# A minibinder against MutT

The target is the DNA mismatch repair protein MutT from Bacillales.

Target sequence: MEGNFLEKKSRQVARAIISSNGKILIAQLVGAHSFLPGGGVEMGEGVQMALLREIKEELGVTNCEVRRFIGVVENCFVNDESIMIHEVNYLFEVSSNELISNFQPNSFEPHLIFNWIDATVESFKKHNVLPLLLSEIIPDFFLVKNSIWLTNMR

Starting design: MARTPEEREKARLMRELLGEFYGDEFDNIDALEQLLAMPEDEVRKLYRALQPGLGDDEFEASWRRFLEWYRKVKRVVEEFMAEQRAAQ

Predicted structure:
Amino acid sequence: MEGNFLEKKSRQVARAIISSNGKILIAQLVGAHSFLPGGGVEMGEGVQMALLREIKEELGVTNCEVRRFIGVVENCFVNDESIMIHEVNYLFEVSSNELISNFQPNSFEPHLIFNWIDATVESFKKHNVLPLLLSEIIPDFFLVKNSIWLTNMR
Amino acid sequence: MARTPEEREKARLMRELLGEFYGDEFDNIDALEQLLAMPEDEVRKLYRALQPGLGDDEFEASWRRFLEWYRKVKRVVEEFMAEQRAAQ
């Protein structure tokens, strides 16, 4: 009935693709979905600085390097509060010699577990990695030279 | 499917309450409620399955930290729900 006046919010999220030996690190929210490490960009905060801050908060790692900008994923949805969320995910390739697939990283946040999963569409779907659009780039992820733009907003 | 107006308001208040525990990205109240309704032994099995690379001692330490968090969140949510019923 009042859908024409739904509250709308936009948020910016920085996300890291961290790879090691053909695997990608994901964060798993216990009992729910998975996502790439990272988090919300605060007002007045640079996107890459937000990414490094979130990685430190989640994994305790302070020596990450942002290797390259991969692209943007726009994900628009209506949440549990009937708020239309326009989420812009900035994707970066990130590396650290403290994040290698030989070891499951220690999580600094009790509600999150970090695991290395195969860099395949099947693995991303199996682990419910969101936003779902990410699975569209996995087959050619490491071969993409130009920045990409994925969106469910046409 | 569509939440009633009361369910939406409850979800909004719950999200505000839980922001300290989950951060701003948390949009899955239904999943949390399902997790908190599970018997603890089933939660432990779920938690173990998510950590296939941990040895037994490392897992127990991780589980203890998680369980402390889980019980605190459960208490906070249960108190909120009790307050909501009393205020109806």

Structures and outcomes alike are computed, not measured, with each effect drawn from a comparison of predicted interfaces.

## The first helix and its flanking loops

Step 1 is Asp27Glu. The binder's Asp27, in the loop after helix 1, forms a salt bridge with target Arg11 and lies against Phe77 and Asn79. Predicted affinity turns out about unchanged, so the starting design remains the parent, the best design so far. Glu27 keeps the salt bridge and Phe77 but loses Asn79, suggesting that either acid can reach the arginine.

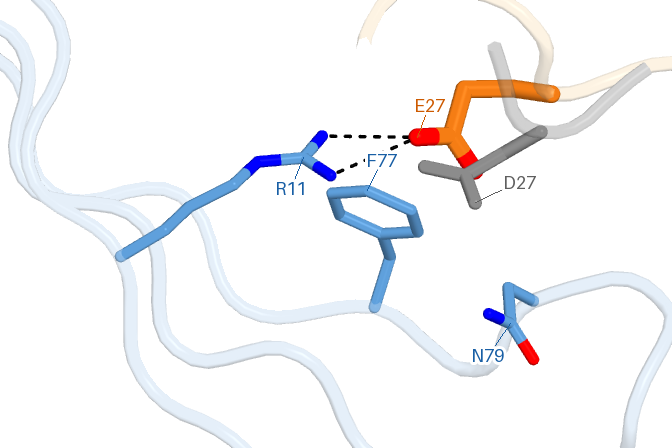
Asp27Glu near target Arg11, Phe77 and Asn79, with the old side chain gray, the new one orange and target residues blue. Throughout, dashed lines are the polar contacts of just the one model drawn; only those that persist from model to model count as bonds in the text.

Step 2 is Tyr22Leu, in helix 1, where the tyrosine rests on target Leu29 and His111. The variant is predicted to bind about as strongly as the parent and is set aside. Leu22 makes no lasting target contact, so the ring's packing seems to add little.

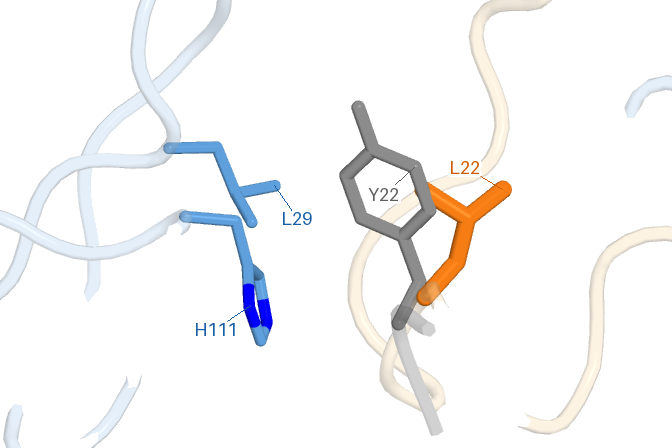
Tyr22Leu beside target Leu29 and His111.

Step 3, Arg3Lys+Tyr22Arg, replaces the same tyrosine and a loop arginine that hydrogen-bonds to the backbone of target Asp80. The pair is computed to be binding-neutral and is not kept. Lys3 only leans on Asp80, while Arg22 forms a salt bridge with target Glu109. The new charge pair may merely offset what is lost.

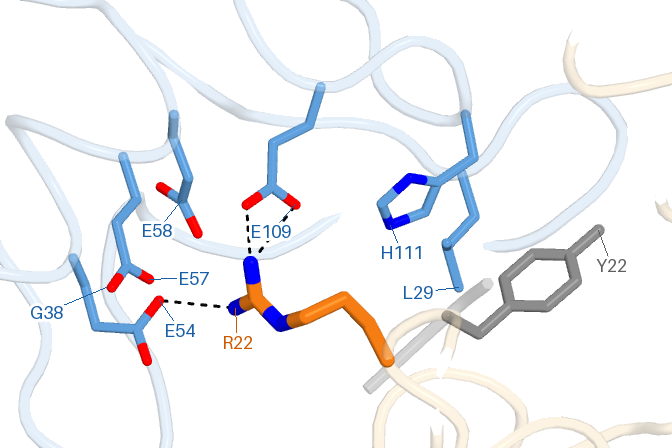
Tyr22Arg among target residues including Leu29, Glu109 and His111.

## The loops after helices 1 and 3

Step 4 is Glu25Gly+Gln51Phe. Glu25, after helix 1, forms a salt bridge with target Arg15, touches Gly39 and hydrogen-bonds to the Gly40 backbone. Gln51, after helix 3, lies against target Gln104 and Ile113. Predicted affinity turns out far lower, and the parent stays.

The binder shifts on the target. Phe51 keeps both neighbors, but Gly25 holds no contact, and the binder's Arg3 loses its hydrogen bond. Glycine may remove an anchor and loosen the loop, or the bulky phenylalanine may force the shift; the pair cannot separate these causes.

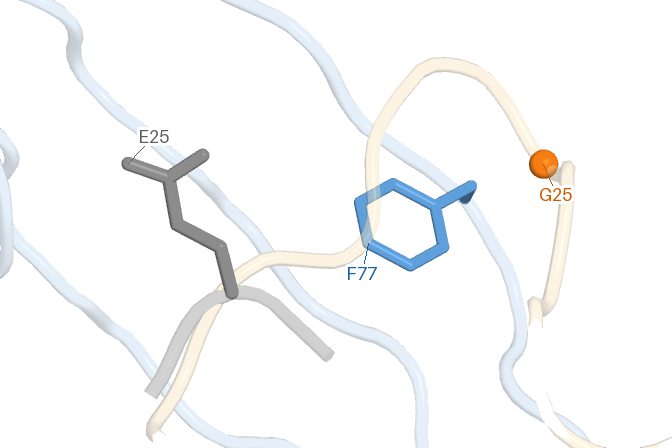
Glu25Gly near target Phe77, with the old binder laid onto the new pose.

Step 5, Arg3Asp+Gln51Thr, replaces the residues that meet target Asp80 and the Gln104/Ile113 patch, respectively. Modelled binding is about as strong as the parent's, and neither substitution is kept. Asp3 leaves the target, Thr51 reaches only Ile113, and the pose again shifts. Apparently the Arg3 hydrogen bond is dispensable, and a shift need not be costly.

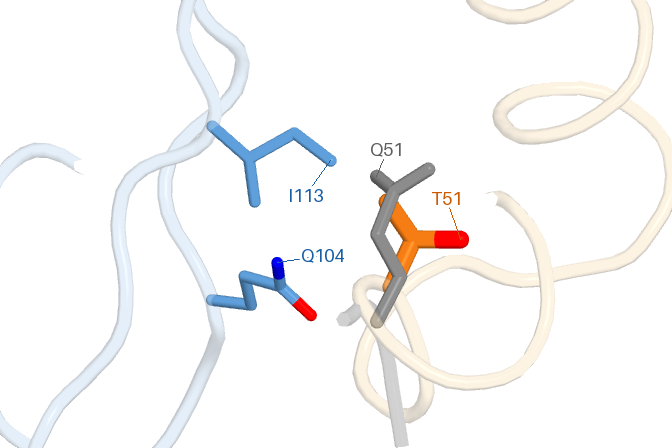
Gln51Thr beside target Gln104 and Ile113.

Step 6 tests Gln51Ile alone, at the same patch. It is predicted to be binding-neutral and is set aside. Ile51 keeps both contacts, and the binder's Leu54 now meets target Gln104. The glutamine's amide appears unnecessary.

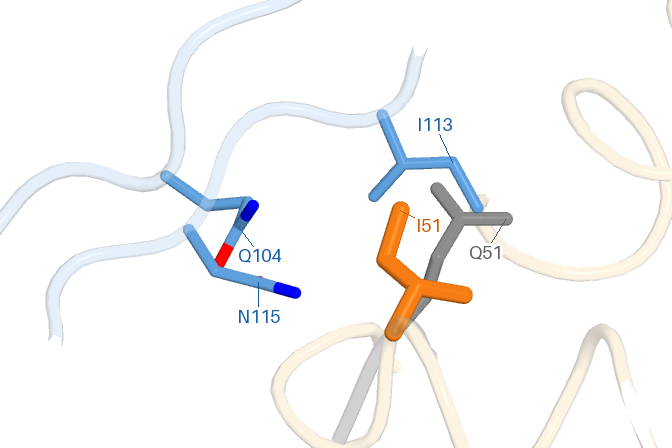
Gln51Ile with target Gln104, Ile113 and Asn115.

## Helix 4 and the loop after helix 1

Step 7 is Ser62Arg, in helix 4, where the serine has no consistent target contact. Predicted affinity turns out higher, and this design becomes the parent. Arg62 hydrogen-bonds to the backbone of target Gln104 and Pro105 and lies along Asn106. Loops often leave backbone carbonyls exposed, and arginine probably supplies the reach and the donor groups to engage them.

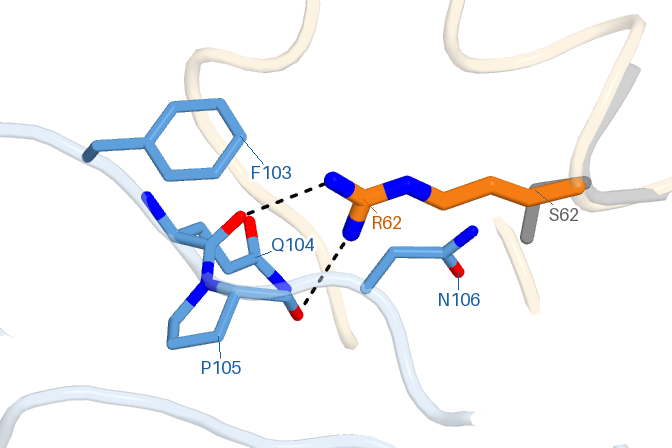
Ser62Arg beside target Phe103, Gln104, Pro105 and Asn106.

Step 8, Arg62Met, replaces the arginine just bonded to that target loop. The variant is predicted to bind more weakly than the parent, so Arg62 stays. Met62 only grazes target Asn106 and Ser107. Methionine is long but has no donor group, which suggests that length alone is insufficient.

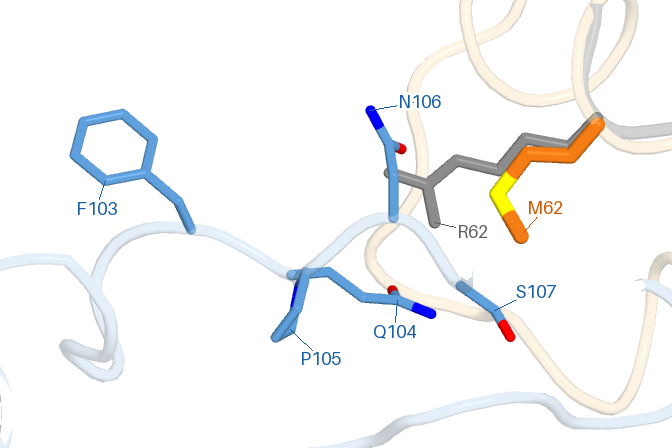
Arg62Met along the target loop from Phe103 to Ser107.

Step 9 is Asp27His+Arg62Tyr. In the parent, Asp27 meets target Arg11 and Phe77, and Arg62 holds the Gln104–Asn106 stretch. The pair is computed to be binding-neutral and is not kept. His27 gives up the salt bridge and just brushes target Asp80. Tyr62 settles against target Ser107 and Pro110 and hydrogen-bonds to the Pro110 backbone. Unlike methionine, tyrosine can still bond to the loop, which may explain the result, although His27 could also contribute.

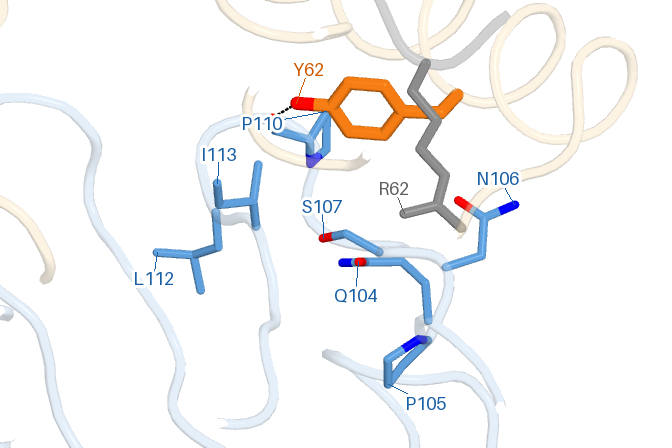
Arg62Tyr near target residues including Gln104, Ser107 and Pro110.

## Helix 1, the following loop and helix 3

Step 10, Tyr22Gln+Asp27His, removes the ring resting on target Leu29 and the acid at Arg11 and Phe77. Predicted affinity turns out about unchanged, and the parent stays. Gln22 skims target His33, Phe35 and His111, His27 skims Asp80, and the binder's Leu18 picks up Leu29. Neither original side chain seems essential.

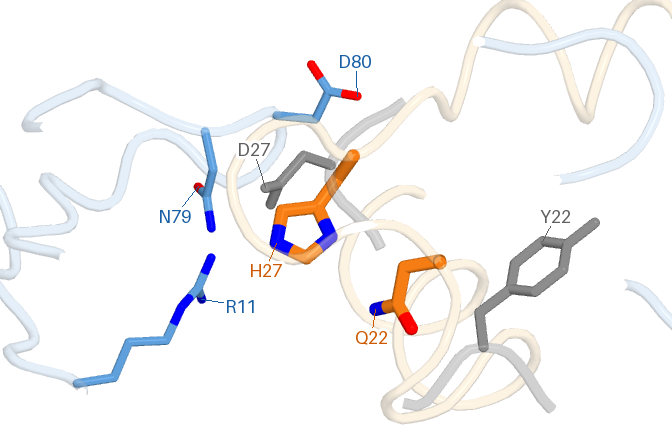
Tyr22Gln+Asp27His with target Arg11, Asn79 and Asp80, the old binder laid onto the new pose.

Step 11 is Ala11Gln+Phe21Glu, both in helix 1. Ala11 lightly touches target Glu81, and the backbone of Phe21 hydrogen-bonds to target His111. Modelled binding roughly matches the parent's, and the pair is dropped. Gln11 lies against target Asp80, while Glu21 has no stable contact and the binder's Tyr22 loses Leu29. These contacts may be minor, or the changes may cancel.

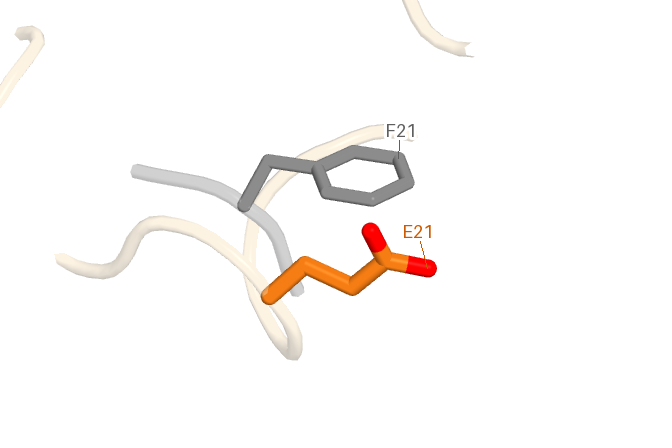
Phe21Glu, with no target residue close enough to be drawn.

Step 12 is Glu25Met+Tyr47Phe. In this parent, Glu25 lies against target Arg11 and hydrogen-bonds to the Gly40 backbone, while Tyr47 in helix 3 covers target Val30 and Ile113. The pair is predicted to be binding-neutral and is not kept. Met25 contacts target Arg11, Val13 and Gly39, so packing may stand in for polar bonding, an option glycine lacks. Phe47 keeps both nonpolar partners, which presumably have little use for a hydroxyl.

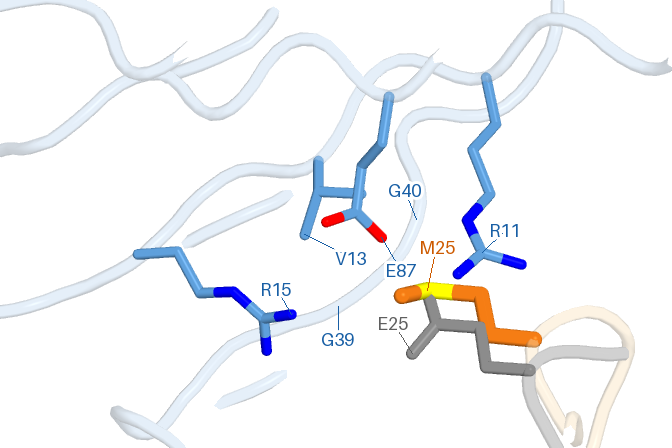
Glu25Met among target residues including Arg11, Val13, Gly39 and Gly40.

## Contacts with target Phe77, Pro110 and Val30

Step 13 is Asp27Gln+Trp69Phe. Asp27 pairs with target Arg11 and touches Phe77, and Trp69 in helix 4 rests on target Pro110 and His111. Predicted affinity turns out higher, and both substitutions pass into the new parent.

Gln27 keeps Phe77, and Phe69 keeps both of the tryptophan's partners. The binder's Asp24 takes over the salt bridge to Arg11, the backbone of its Glu25 hydrogen-bonds to target His33, and its Arg15 meets target Glu81. A neutral residue at 27 may let the loop settle differently, though histidine brought no gain in earlier pairs. The smaller ring at 69 may also fit better. Neither substitution can be credited alone.

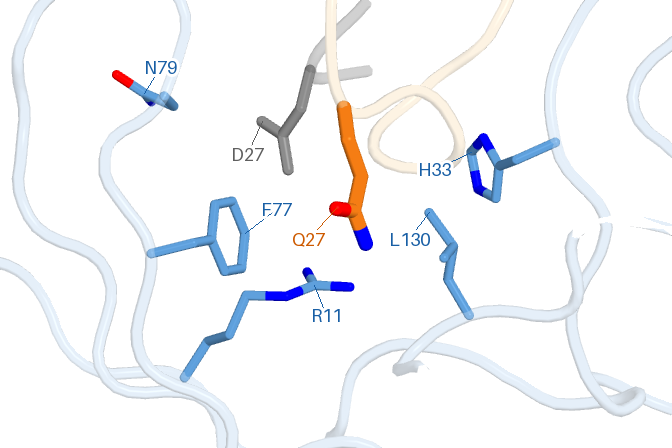
Asp27Gln among target Arg11, His33, Phe77, Asn79 and Leu130.

Step 14 is Ala11Leu+Phe66Tyr. Ala11 now sits against target Asp80, and Phe66 in helix 4 against target Val30. The variant is predicted to bind about as strongly as the parent and is set aside. Leu11 meets target Glu81 instead, and Tyr66 stays on Val30, where the ring likely does the work.

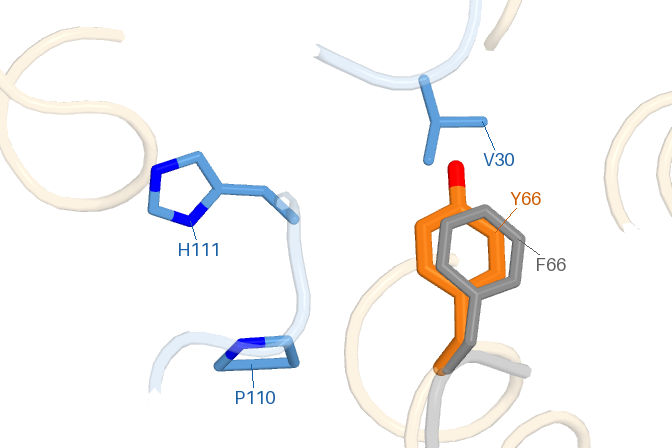
Phe66Tyr near target Val30, Pro110 and His111.

## The target's Asp80–Glu81 loop

Step 15, Ala11Leu+Asp30Glu, changes the alanine beside target Asp80 and a helix 2 aspartate with no persistent contact. The pair is computed to be binding-neutral and is not kept. Leu11 grazes target Asp80 and Glu81, and Glu30 grazes Asp80. A salt bridge appears between the binder's Arg8 and target Glu2, without evident benefit. Neither a nonpolar group nor another acid is a natural partner for this acidic loop.

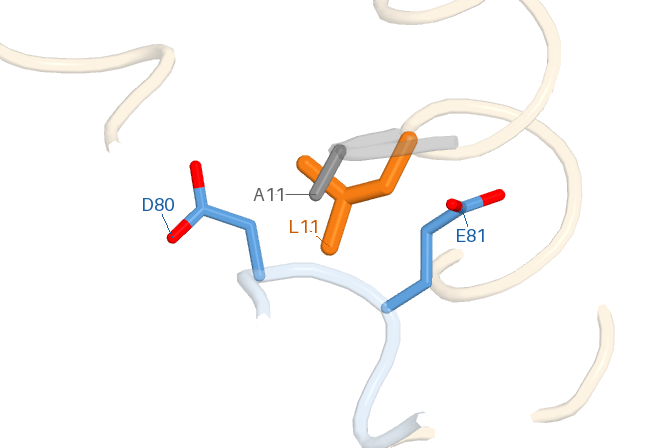
Ala11Leu beside target Asp80 and Glu81.

Step 16 is Ala11Met, at the same contact with target Asp80. Predicted affinity turns out about unchanged, and the parent stays. Met11 still touches Asp80, but extra nonpolar bulk probably gains little against a charged surface.

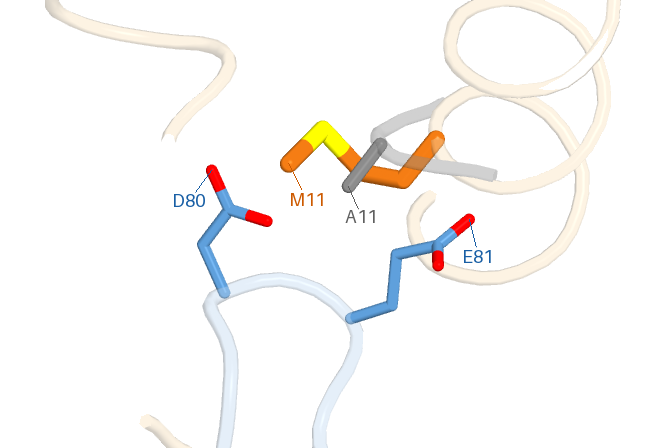
Ala11Met beside target Asp80 and Glu81.

## The final design

The best design comes from step 13 and carries Asp27Gln+Ser62Arg+Trp69Phe. It is predicted to bind far more strongly than the starting design, and its interface is modelled with confidence.

Final sequence: MARTPEEREKARLMRELLGEFYGDEFQNIDALEQLLAMPEDEVRKLYRALQPGLGDDEFEARWRRFLEFYRKVKRVVEEFMAEQRAAQ

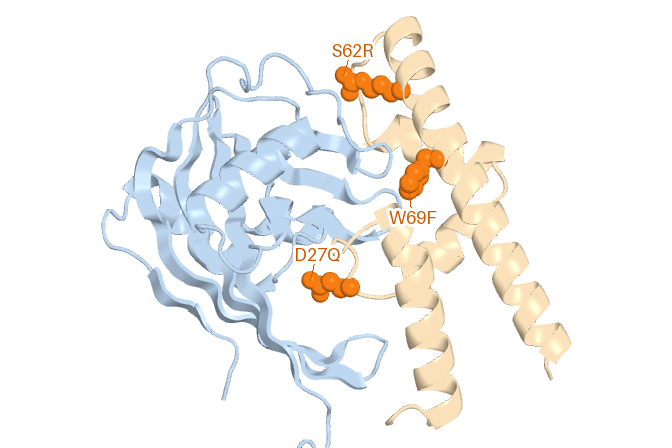
The whole final complex, with the target pale blue, the binder pale orange and side chains that differ from the start as orange spheres.

## What this target wants

The predictions most clearly favor a long hydrogen-bond donor at binder position 62, facing the backbone of the target's Gln104–Pro110 loop. Arginine outperforms serine and methionine, and tyrosine may serve too. They also favor Gln27 and Phe69 together, against target Phe77 and Pro110/His111, respectively.

The binder's Tyr47, Leu50 and Phe66 cover the nonpolar patch at target Val30 and Ile113. Either tyrosine or phenylalanine appears acceptable at 47 and 66. The binder's Arg15 pairs with target Asp80 and Glu81, its Asp24 with Arg11, and its Arg65 bonds to the Ser107–Phe108 backbone, though none of these was varied.

Binder positions 3, 11 and 22 look tolerant, with no predicted reward for extra bulk at 11, and position 51 accepts isoleucine or threonine. The predictions argue against methionine at 62 and, most strongly, against combining glycine at 25 with phenylalanine at 51.